An arginine on a helix stood at one side of the binding site, next to an exposed strand rich in leucine and phenylalanine and the largely nonpolar loop that led into it. The site belonged to a bacterial protein containing a tyrosine-specific protein phosphatase domain, the target for an 82-residue minibinder. All structures and effects on binding described here were computed by a predictive model, and none was measured.

The target's sequence was: MRQKDAHSHTGQPIQVGPYTIYVAGAMHLDPDILSEFDVLIPLTEQLPPLGIGNFFLVLSAQLPDFGGVPDDWVEFLCGRVIPLLARCHQTGERVLCFCTAGHGRTGTLLASLIAILETEEETPDPIAAVRERHCHHAVETMAQAEGIFSLRGREVPSQYLNLR

The starting binder's sequence was: VRPAPHFLLKVAFEPEDDGLRVTVYNADDGGEESESFFVPADAGEVVFDVSLENAPVDLTLDVDRDEDGEYDVYVKIKPKPR

Predicted structure:
Amino acid sequence: MRQKDAHSHTGQPIQVGPYTIYVAGAMHLDPDILSEFDVLIPLTEQLPPLGIGNFFLVLSAQLPDFGGVPDDWVEFLCGRVIPLLARCHQTGERVLCFCTAGHGRTGTLLASLIAILETEEETPDPIAAVRERHCHHAVETMAQAEGIFSLRGREVPSQYLNLR
Amino acid sequence: VRPAPHFLLKVAFEPEDDGLRVTVYNADDGGEESESFFVPADAGEVVFDVSLENAPVDLTLDVDRDEDGEYDVYVKIKPKPR
């Protein structure tokens, strides 16, 4: 279990609360890999190459590459992403989330879901959790870290003060 | 920053003689609303103004036939403001 997701961005399963979400960097995706997923959450405007088939997309107009989280972040997560994860959990369908490298924006989504779905007693640091479950480079900017910890009403811990 | 729209979209790519039939469905309404168009193989980059109720998007498609004769579709999707 440990380290399986540390350096892979090819559609690895990540636990967020009771749900599983798959994550990848777009550079590692191709039509064969994409065919294993039922719903895509592109965090980039450009999608990886697609083949013949049907693709279900959860769209959000903006998720800044190097900024924080958008003003509608809680509405997006609680109103669209979490209900979709819950439905797919019941049906056995698979959800794949991706951005260019799979580190900043994808990590921010994952840590935000953890901050909402898991208690502080279970998971005191959502960034540390996503870095362990997905990739040690997850969450790349201070603005991203601020967006995550604000979901719990907390300031960013001092260990993240060196983020750009 | 204004709240961004978010919605569930289904996009289907089906081969036709000299390209792809592209159908876009508003998946939030069970797929009842849809729009369809044809993209010739190797036509280069084409842009379609898709006007679905509650899910208007601009699709930029580049349909390419790879060396095995199979299709690769490069897609950009931009939600439009209403």
């Amino acid at each position: 279990m440990r380290q399986k997701d540390a350096h892979s961005h090819t559609g690895q399963p990540i636990q967020v609360g009771p749900y599983t979400i798959y994550v990848a960097g777009a550079m590692h995706l191709d039509p064969d890999i994409l065919s294993e997923f039922d719903v895509l959450i592109p965090l980039t405007e450009q999608l990886p190459p697609l083949g013949i088939g049907n693709f279900f997309l959860v769209l959000s107009a903006q998720l800044p590459d190097f900024g924080g989280v958008p003003d509608d972040w809680v509405e997006f997560l609680c109103g669209r992403v979490i209900p979709l994860l819950a439905r797919c959990h019941q049906t056995g369908e698979r959800v794949l989330c991706f951005c260019t490298a799979g580190h900043g924006r994808t990590g921010t989504l994952l840590a935000s879901l953890i901050a909402i779905l898991e208690t502080e007693e279970e998971t005191p640091d959502p960034i540390a959790a996503v870095r362990e479950r997905h990739c040690h480079h997850a969450v790349e900017t201070m603005a991203q870290a601020e967006g995550i910890f604000s979901l719990r009403g907390r300031e960013v811990p001092s260990q993240y003060l060196n983020l750009r | 920053v204004r709240p961004a729209p978010h919605f569930l979209l289904k996009v289907a790519f089906e081969p036709e003689d000299d390209g792809l039939r592209v159908t876009v469905y508003n998946a939030d309404d069970g797929g009842e609303e849809s729009e369809s168009f044809f993209v010739p193989a190797d036509a280069g980059e084409v842009v379609f103004d898709v006007s679905l109720e509650n899910a208007p998007v601009d699709l930029t498609l580049d349909v390419d036939r790879d060396e095995d004769g199979e299709y690769d579709v490069y897609v950009k999707i931009k939600p439009k403001p209403r």

The arginine, target R80, formed a salt bridge with binder D28. The binder's first strand paired with the target's backbone between G53 and A61, and its sixth strand ran along the target's loop from E45 to L50. Each trial mutated the best design so far and was judged against it.

The first trial changed K to R at position 10 and F to N at position 13, and with these mutations predicted affinity fell sharply. In the first strand, K10 had rested on target N54 and F56, and F13 on target L50 and F55. The variant could not be placed reliably, so the cost of trading an aromatic ring for a small amide could only be surmised.

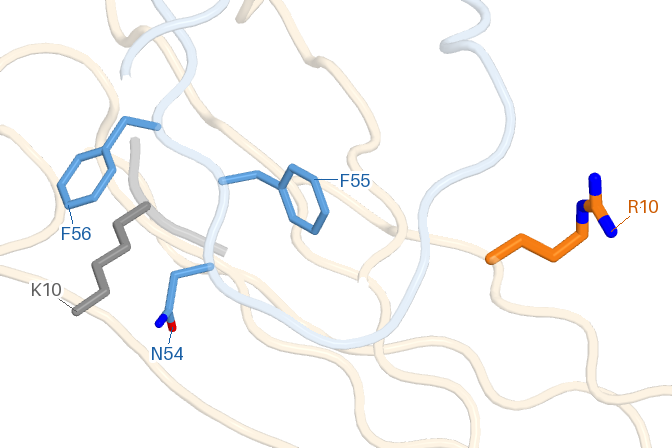
K to R at position 10 is overlaid on the earlier pose near target N54, F55 and F56, with the old side chain gray, the new one orange and the target's residues blue. These views use one predicted model apiece and draw its polar contacts as dashes; a bond that most other predictions lack is treated as absent in the text.

For F to Y at position 7 with D to Q at position 28, the reading was a loss of predicted affinity. Position 7 moved its backbone hydrogen bond and packing from target L59 to S60. The neutral glutamine, in a binder loop, still touched target R80 but could not form the salt bridge, a plausible source of the loss.

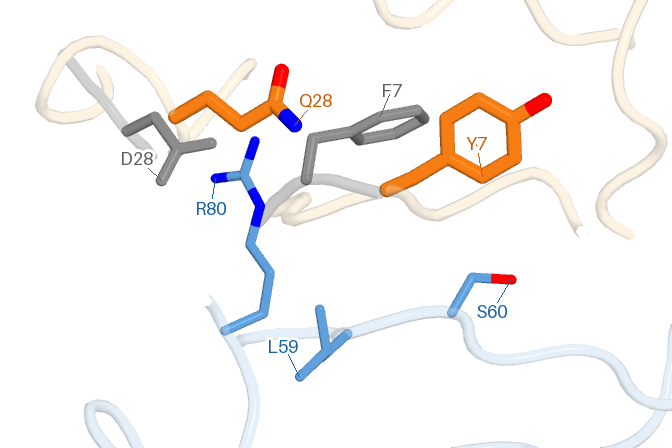
F to Y at position 7 and D to Q at position 28, with target L59, S60 and R80.

As a result of V to I at position 11 and F to L at position 13, predicted affinity increased. The backbone bond of position 11 moved from target F55 to F56. L13 gave up packing on target F55, but kept its contacts with target L50 and G53 and added a backbone bond to N54. These aliphatic side chains may have let the strands pair more comfortably, and both were carried forward.

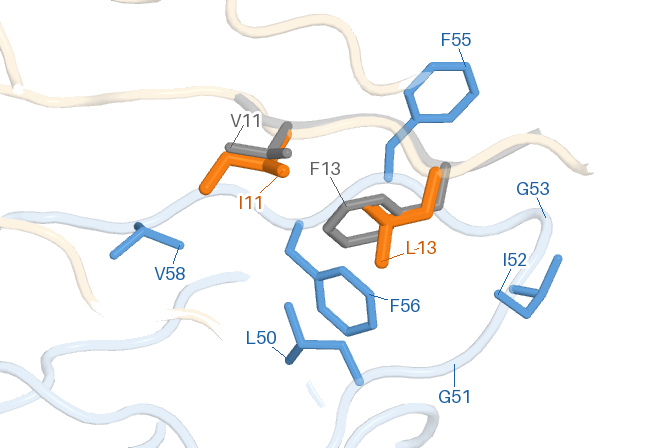
V to I at position 11 and F to L at position 13, with target L50, G53, F55 and F56.

The complex bearing F to Y at position 7 and L to E at position 9 was predicted to be looser. Y7 gained a hydrogen bond to target R80, but E9 lost the leucine's backbone bond to target V58 and only grazed the strand. A carboxylate was probably ill suited to so nonpolar a surface.

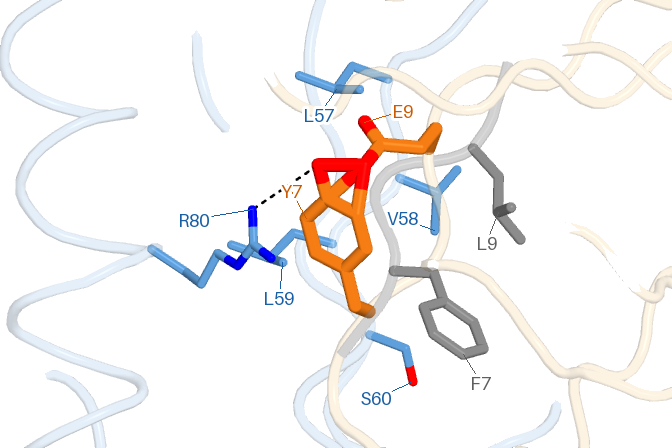
F to Y at position 7 and L to E at position 9, with target L57 to S60 and R80.

With L to H at position 13 and Y to S at position 71, affinity was expected to drop steeply. H13 lay against target I52, without the leucine's packing on target L50 or its backbone bonds. S71, in the sixth strand, lost the tyrosine's contact with target I52. The binder shifted, perhaps because polar groups had replaced its nonpolar cover for this loop.

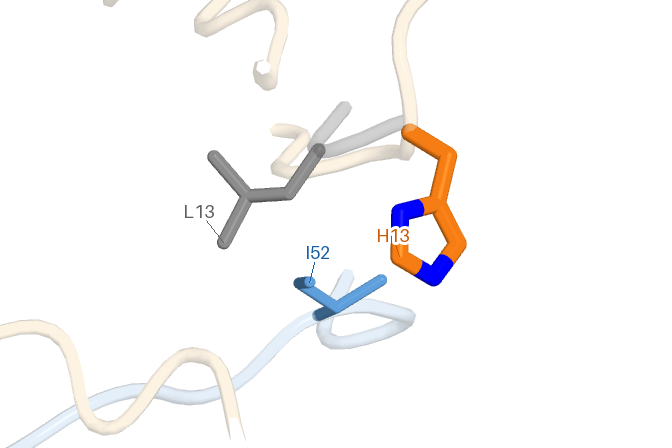
L to H at position 13 beside target I52, with the old binder overlaid on the new pose.

The assessment of K to V at position 10 with Y to R at position 74 was a loss in predicted affinity. V10 kept target F55 but no longer reached L57, while R74 gave up the tyrosine's seat on target P49. The pose moved and the sixth strand lost backbone bonds to target Q46, L47 and L50, suggesting that nonpolar contact with the proline had helped hold it in place.

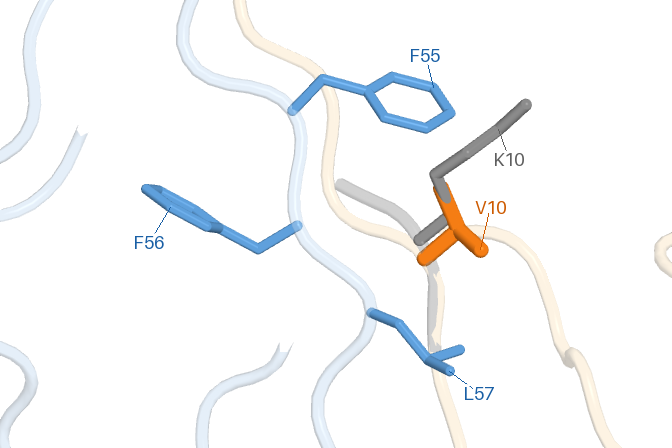
K to V at position 10, with target F55, F56 and L57.

As a result of L to H at position 8 and K to L at position 10, computed affinity decreased. H8 kept the leucine's contact with target L59 and added L57, while L10 lay on target F56 in place of F55 and L57. Nearby, binder P3 left target D72, and the backbone of binder H6 lost its hydrogen bond to target R80. Setting a polar imidazole among leucines may have been costly, though its effect could not be separated from that of removing the lysine.

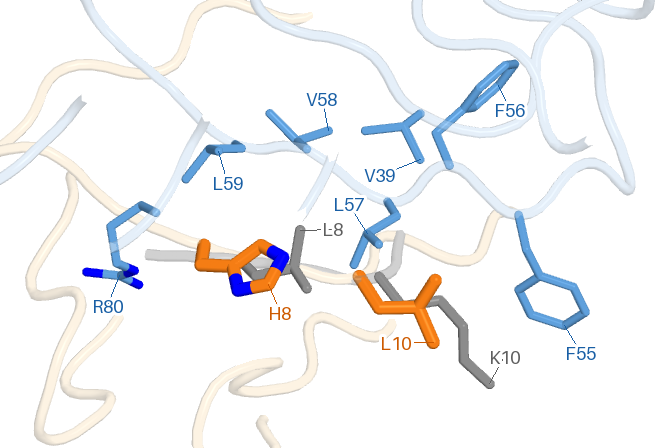
L to H at position 8 and K to L at position 10, with target F55 to L59 and R80.

The complex carrying H to Y at position 6 and D to Q at position 28 was modelled as looser than that of the best design so far. H6, early in the first strand, had made hydrogen bonds to target S60, D72 and R80. Y6 still lay against target A61 and F76, but of those bonds it kept only the one to D72. Q28 again reduced the salt bridge with target R80 to simple contact. Both mutations removed polar interactions, and either could have been responsible.

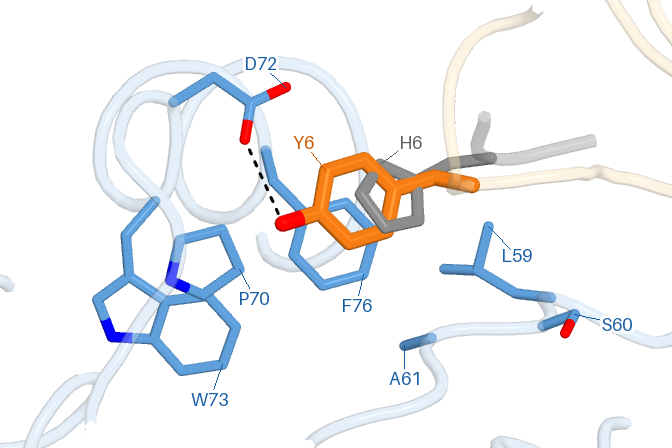
H to Y at position 6, with target S60, A61, D72 and F76.

When K to V at position 10 was paired with Y to L at position 74, affinity was expected to decrease greatly. V10 again touched only target F55. L74 remained on target P49, although binder V75 lost its hydrogen bond to target Q46. These modest changes did not explain so large a fall.

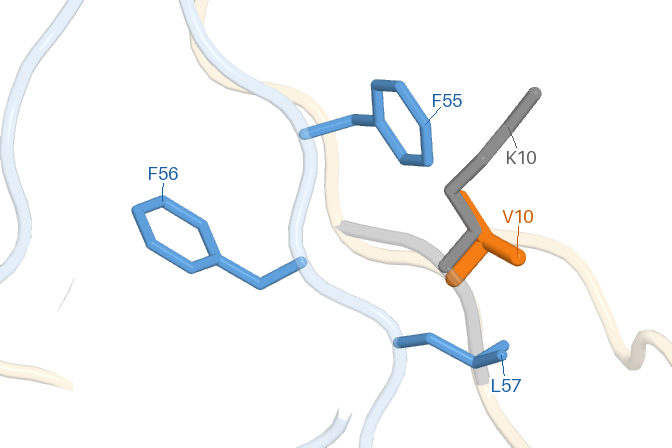
K to V at position 10, with target F55, F56 and L57.

For P to E at position 3 with H to F at position 6, the verdict was no real difference in predicted affinity. E3, in the binder's opening loop, lost the proline's contact with target D72 and found no lasting partner. F6 exchanged the histidine's contacts for packing against target L59. The histidine's hydrogen bonds thus appeared dispensable, perhaps because a ring on a nonpolar surface made up for them. Neither mutation was kept.

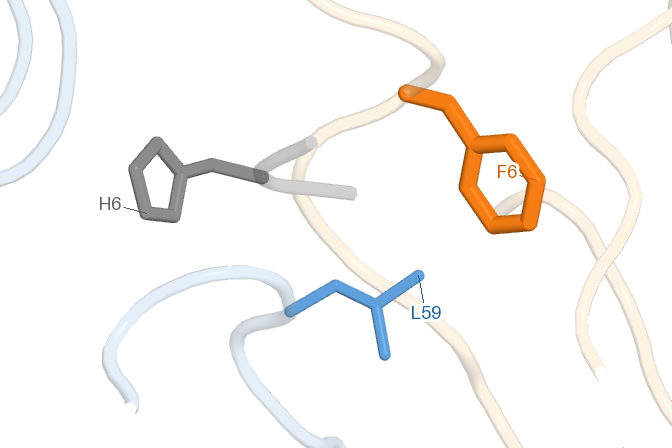
H to F at position 6 beside target L59, with the old binder overlaid on the new pose.

Following L to M at position 8 and V to Y at position 75, computed affinity declined. M8 rested on target F56 and V58 rather than L59. Y75 preserved the valine's packing against target L47 and L50 and its backbone bond to L47, but lost the bond to Q46. The larger ring may have fitted less well where the sixth strand ran close to the loop, although the flexible methionine could also have contributed.

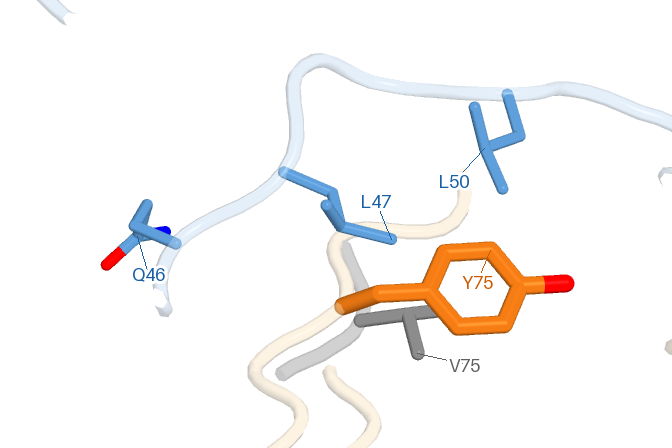
V to Y at position 75, with target Q46, L47 and L50.

A binder bearing I to W at position 11 and L to W at position 20 was predicted to form a looser complex. W11 reached target L50 and F55 but lacked the isoleucine's backbone bond to F56. W20, in the second strand, lost the leucine's contact with target I52. Binder L13 and V75 both came away from target L50, which suggested that the indole at position 11 had crowded out side chains already serving that residue.

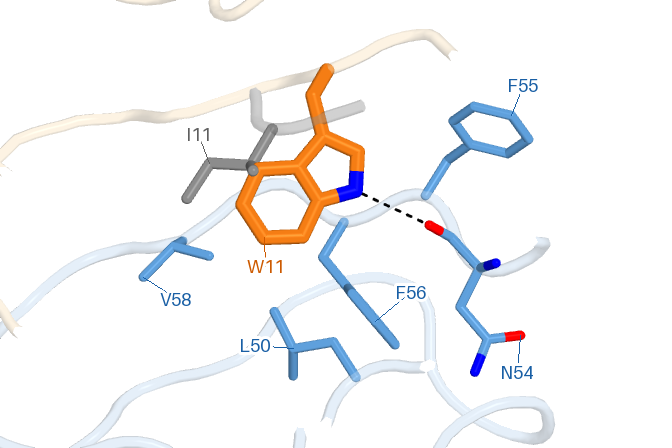
I to W at position 11, with target L50, F55 and F56.

With I to V at position 11 and D to Q at position 28, a large decrease in affinity was predicted. The restored valine kept the backbone bond to target F56, and Q28 made a hydrogen bond to target R80 in place of the salt bridge. Binder P3 also lost touch with target D72. This was the third loss involving Q28, each with a different partner mutation, which pointed to the value of a negative charge opposite the arginine. The contacts did not account for its size.

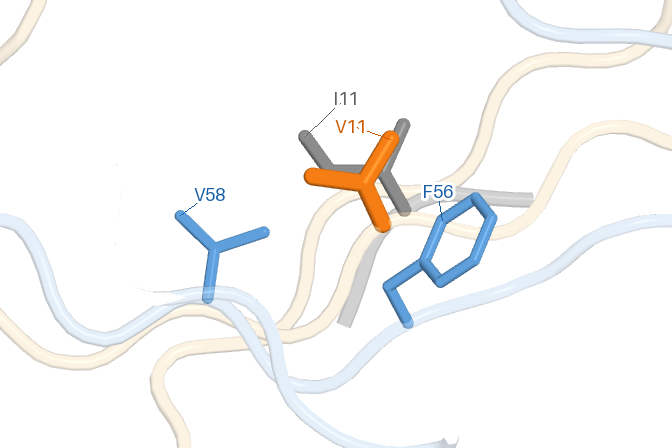
I to V at position 11, with target F56 and V58.

The reading for A to R at position 4 with L to I at position 20 was essentially unchanged predicted affinity. The alanine had only brushed the target, whereas the long arginine lay along target S60 and Q62 and formed a hydrogen bond to the backbone of Q62. I20 retained little of the leucine's contact with target I52. A gain and a loss may have cancelled, or neither may have mattered much, and the mutations were not retained.

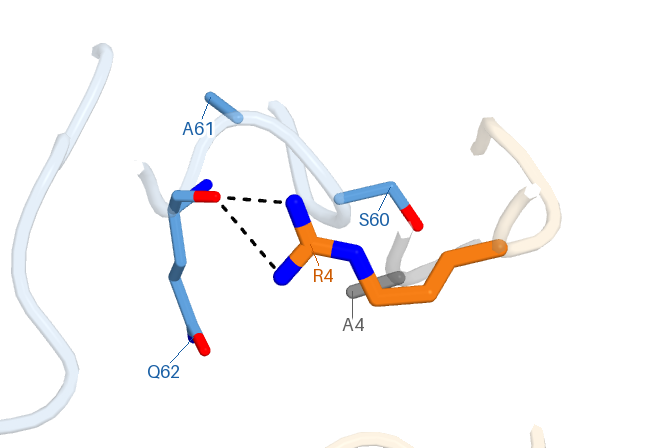
A to R at position 4, with target S60, A61 and Q62.

As a result of L to F at position 8 and K to D at position 76, modelled affinity decreased. Where the leucine had touched target L59, F8 spread over target F56, V58, R80 and L84. D76 stayed against target Q46, but its neighbour, binder V75, lost its hydrogen bond to that residue. The new carboxylate may have been unwelcome near target E45. Whatever the cause, broader contact at position 8 was not enough to improve the design.

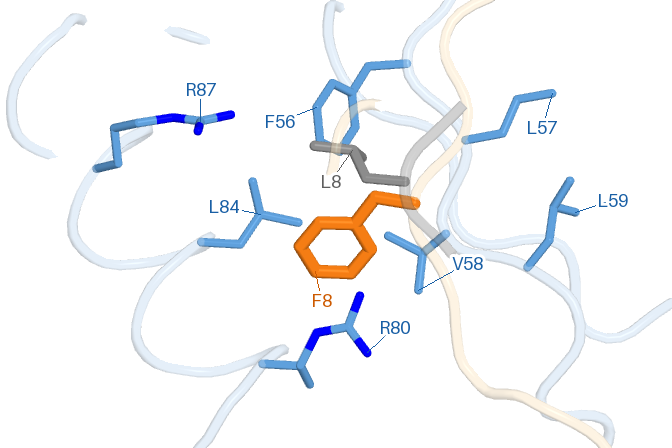
L to F at position 8, with target F56, V58, R80 and L84.

The complex with I to F at position 11 and K to S at position 76 was expected to be looser than that of the best design so far. F11 lost the backbone bond to target F56 and merely skimmed N54 and F55, while the short serine gave up most of the lysine's contact with target Q46. As with tryptophan, an aromatic side chain at position 11 seemed to interfere with strand pairing.

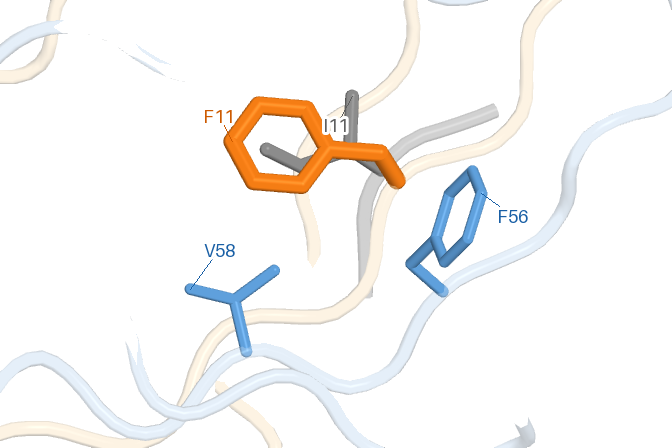
I to F at position 11, with target F56 and V58.

With P to V at position 3 and H to Y at position 6, affinity was predicted to increase. V3 had no persistent contact with the target, but binder P5 now lay against target D72 and E75 and made a backbone bond to A61. Y6 gave up the histidine's hydrogen bonds and settled on the target's helix at F76, G79 and R80, where the glycine's lack of a side chain plausibly left room for a flat ring. The earlier loss with Y6 may therefore have come from Q28, or the tyrosine may have needed the change at position 3. Both mutations were carried forward.

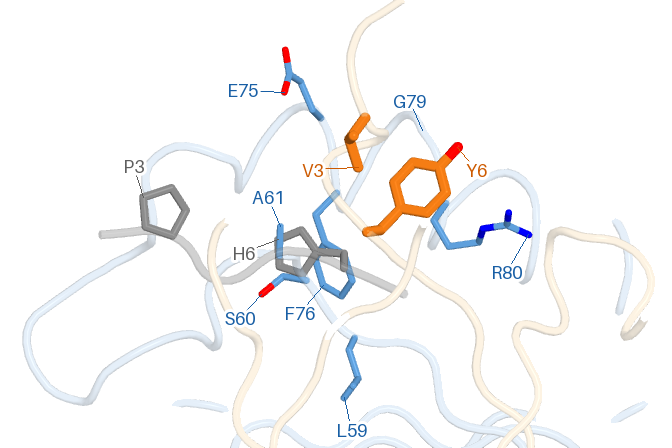
P to V at position 3 and H to Y at position 6, with target A61, E75, F76, G79 and R80.

The assessment of L to I at position 9 with N to D at position 26 was a large loss of predicted affinity. L9 had lain against target L59 with its backbone bonded to L57, whereas I9 bonded to V58 and lost that packing. The binder shifted, parting P5 from target A61 and E75, and Y6 from target G79. Position 26, in the second strand, had no regular target contact before or after. Branching next to the backbone at position 9 may have upset the pairing, though an indirect effect of the new charge could not be excluded.

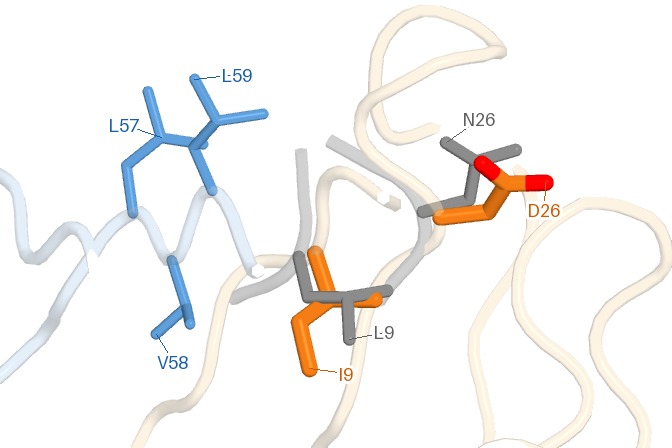
L to I at position 9 and N to D at position 26, with target L57, V58 and L59.

The best design overall came from the seventeenth trial and was predicted to bind far better than the starting binder. It carried P to V at position 3, H to Y at position 6, V to I at position 11 and F to L at position 13.

Its sequence was: VRVAPYFLLKIALEPEDDGLRVTVYNADDGGEESESFFVPADAGEVVFDVSLENAPVDLTLDVDRDEDGEYDVYVKIKPKPR

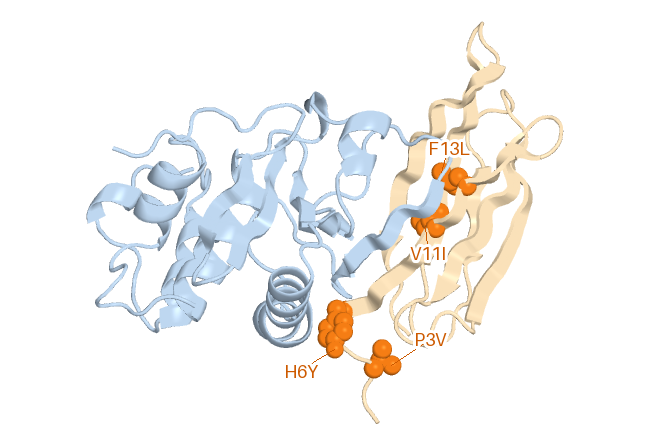
The whole final complex, with the target pale blue, the binder pale orange and the side chains that differ from the start as orange spheres.

Against this target, the predictions favored a binder that paired one strand with the target's backbone from G53 to A61 and another with the loop from E45 to L50, covering the nonpolar side chains between them. In the binder's first strand, this meant F7 and L9 against target L59, leucine at position 8, and medium-sized aliphatic residues at positions 11 and 13 against target L57, L50 and F55. In the sixth strand, V73, V75 and I77 supplied backbone bonds and nonpolar packing, with Y74 on target P49. At the target's helix, the favored arrangement was a tyrosine at binder position 6, together with valine at position 3, and an aspartate at position 28 opposite target R80.

The predictions disfavored polar or charged residues at binder positions 8, 9 and 13, isoleucine at position 9, aromatic bulk at positions 11 and 75, and loss of the charge at position 28. Every variant that replaced binder L8, K10, Y74 or K76 also fared worse. Because the mutations came in pairs, each of these preferences remained an inference rather than the isolated effect of one side chain.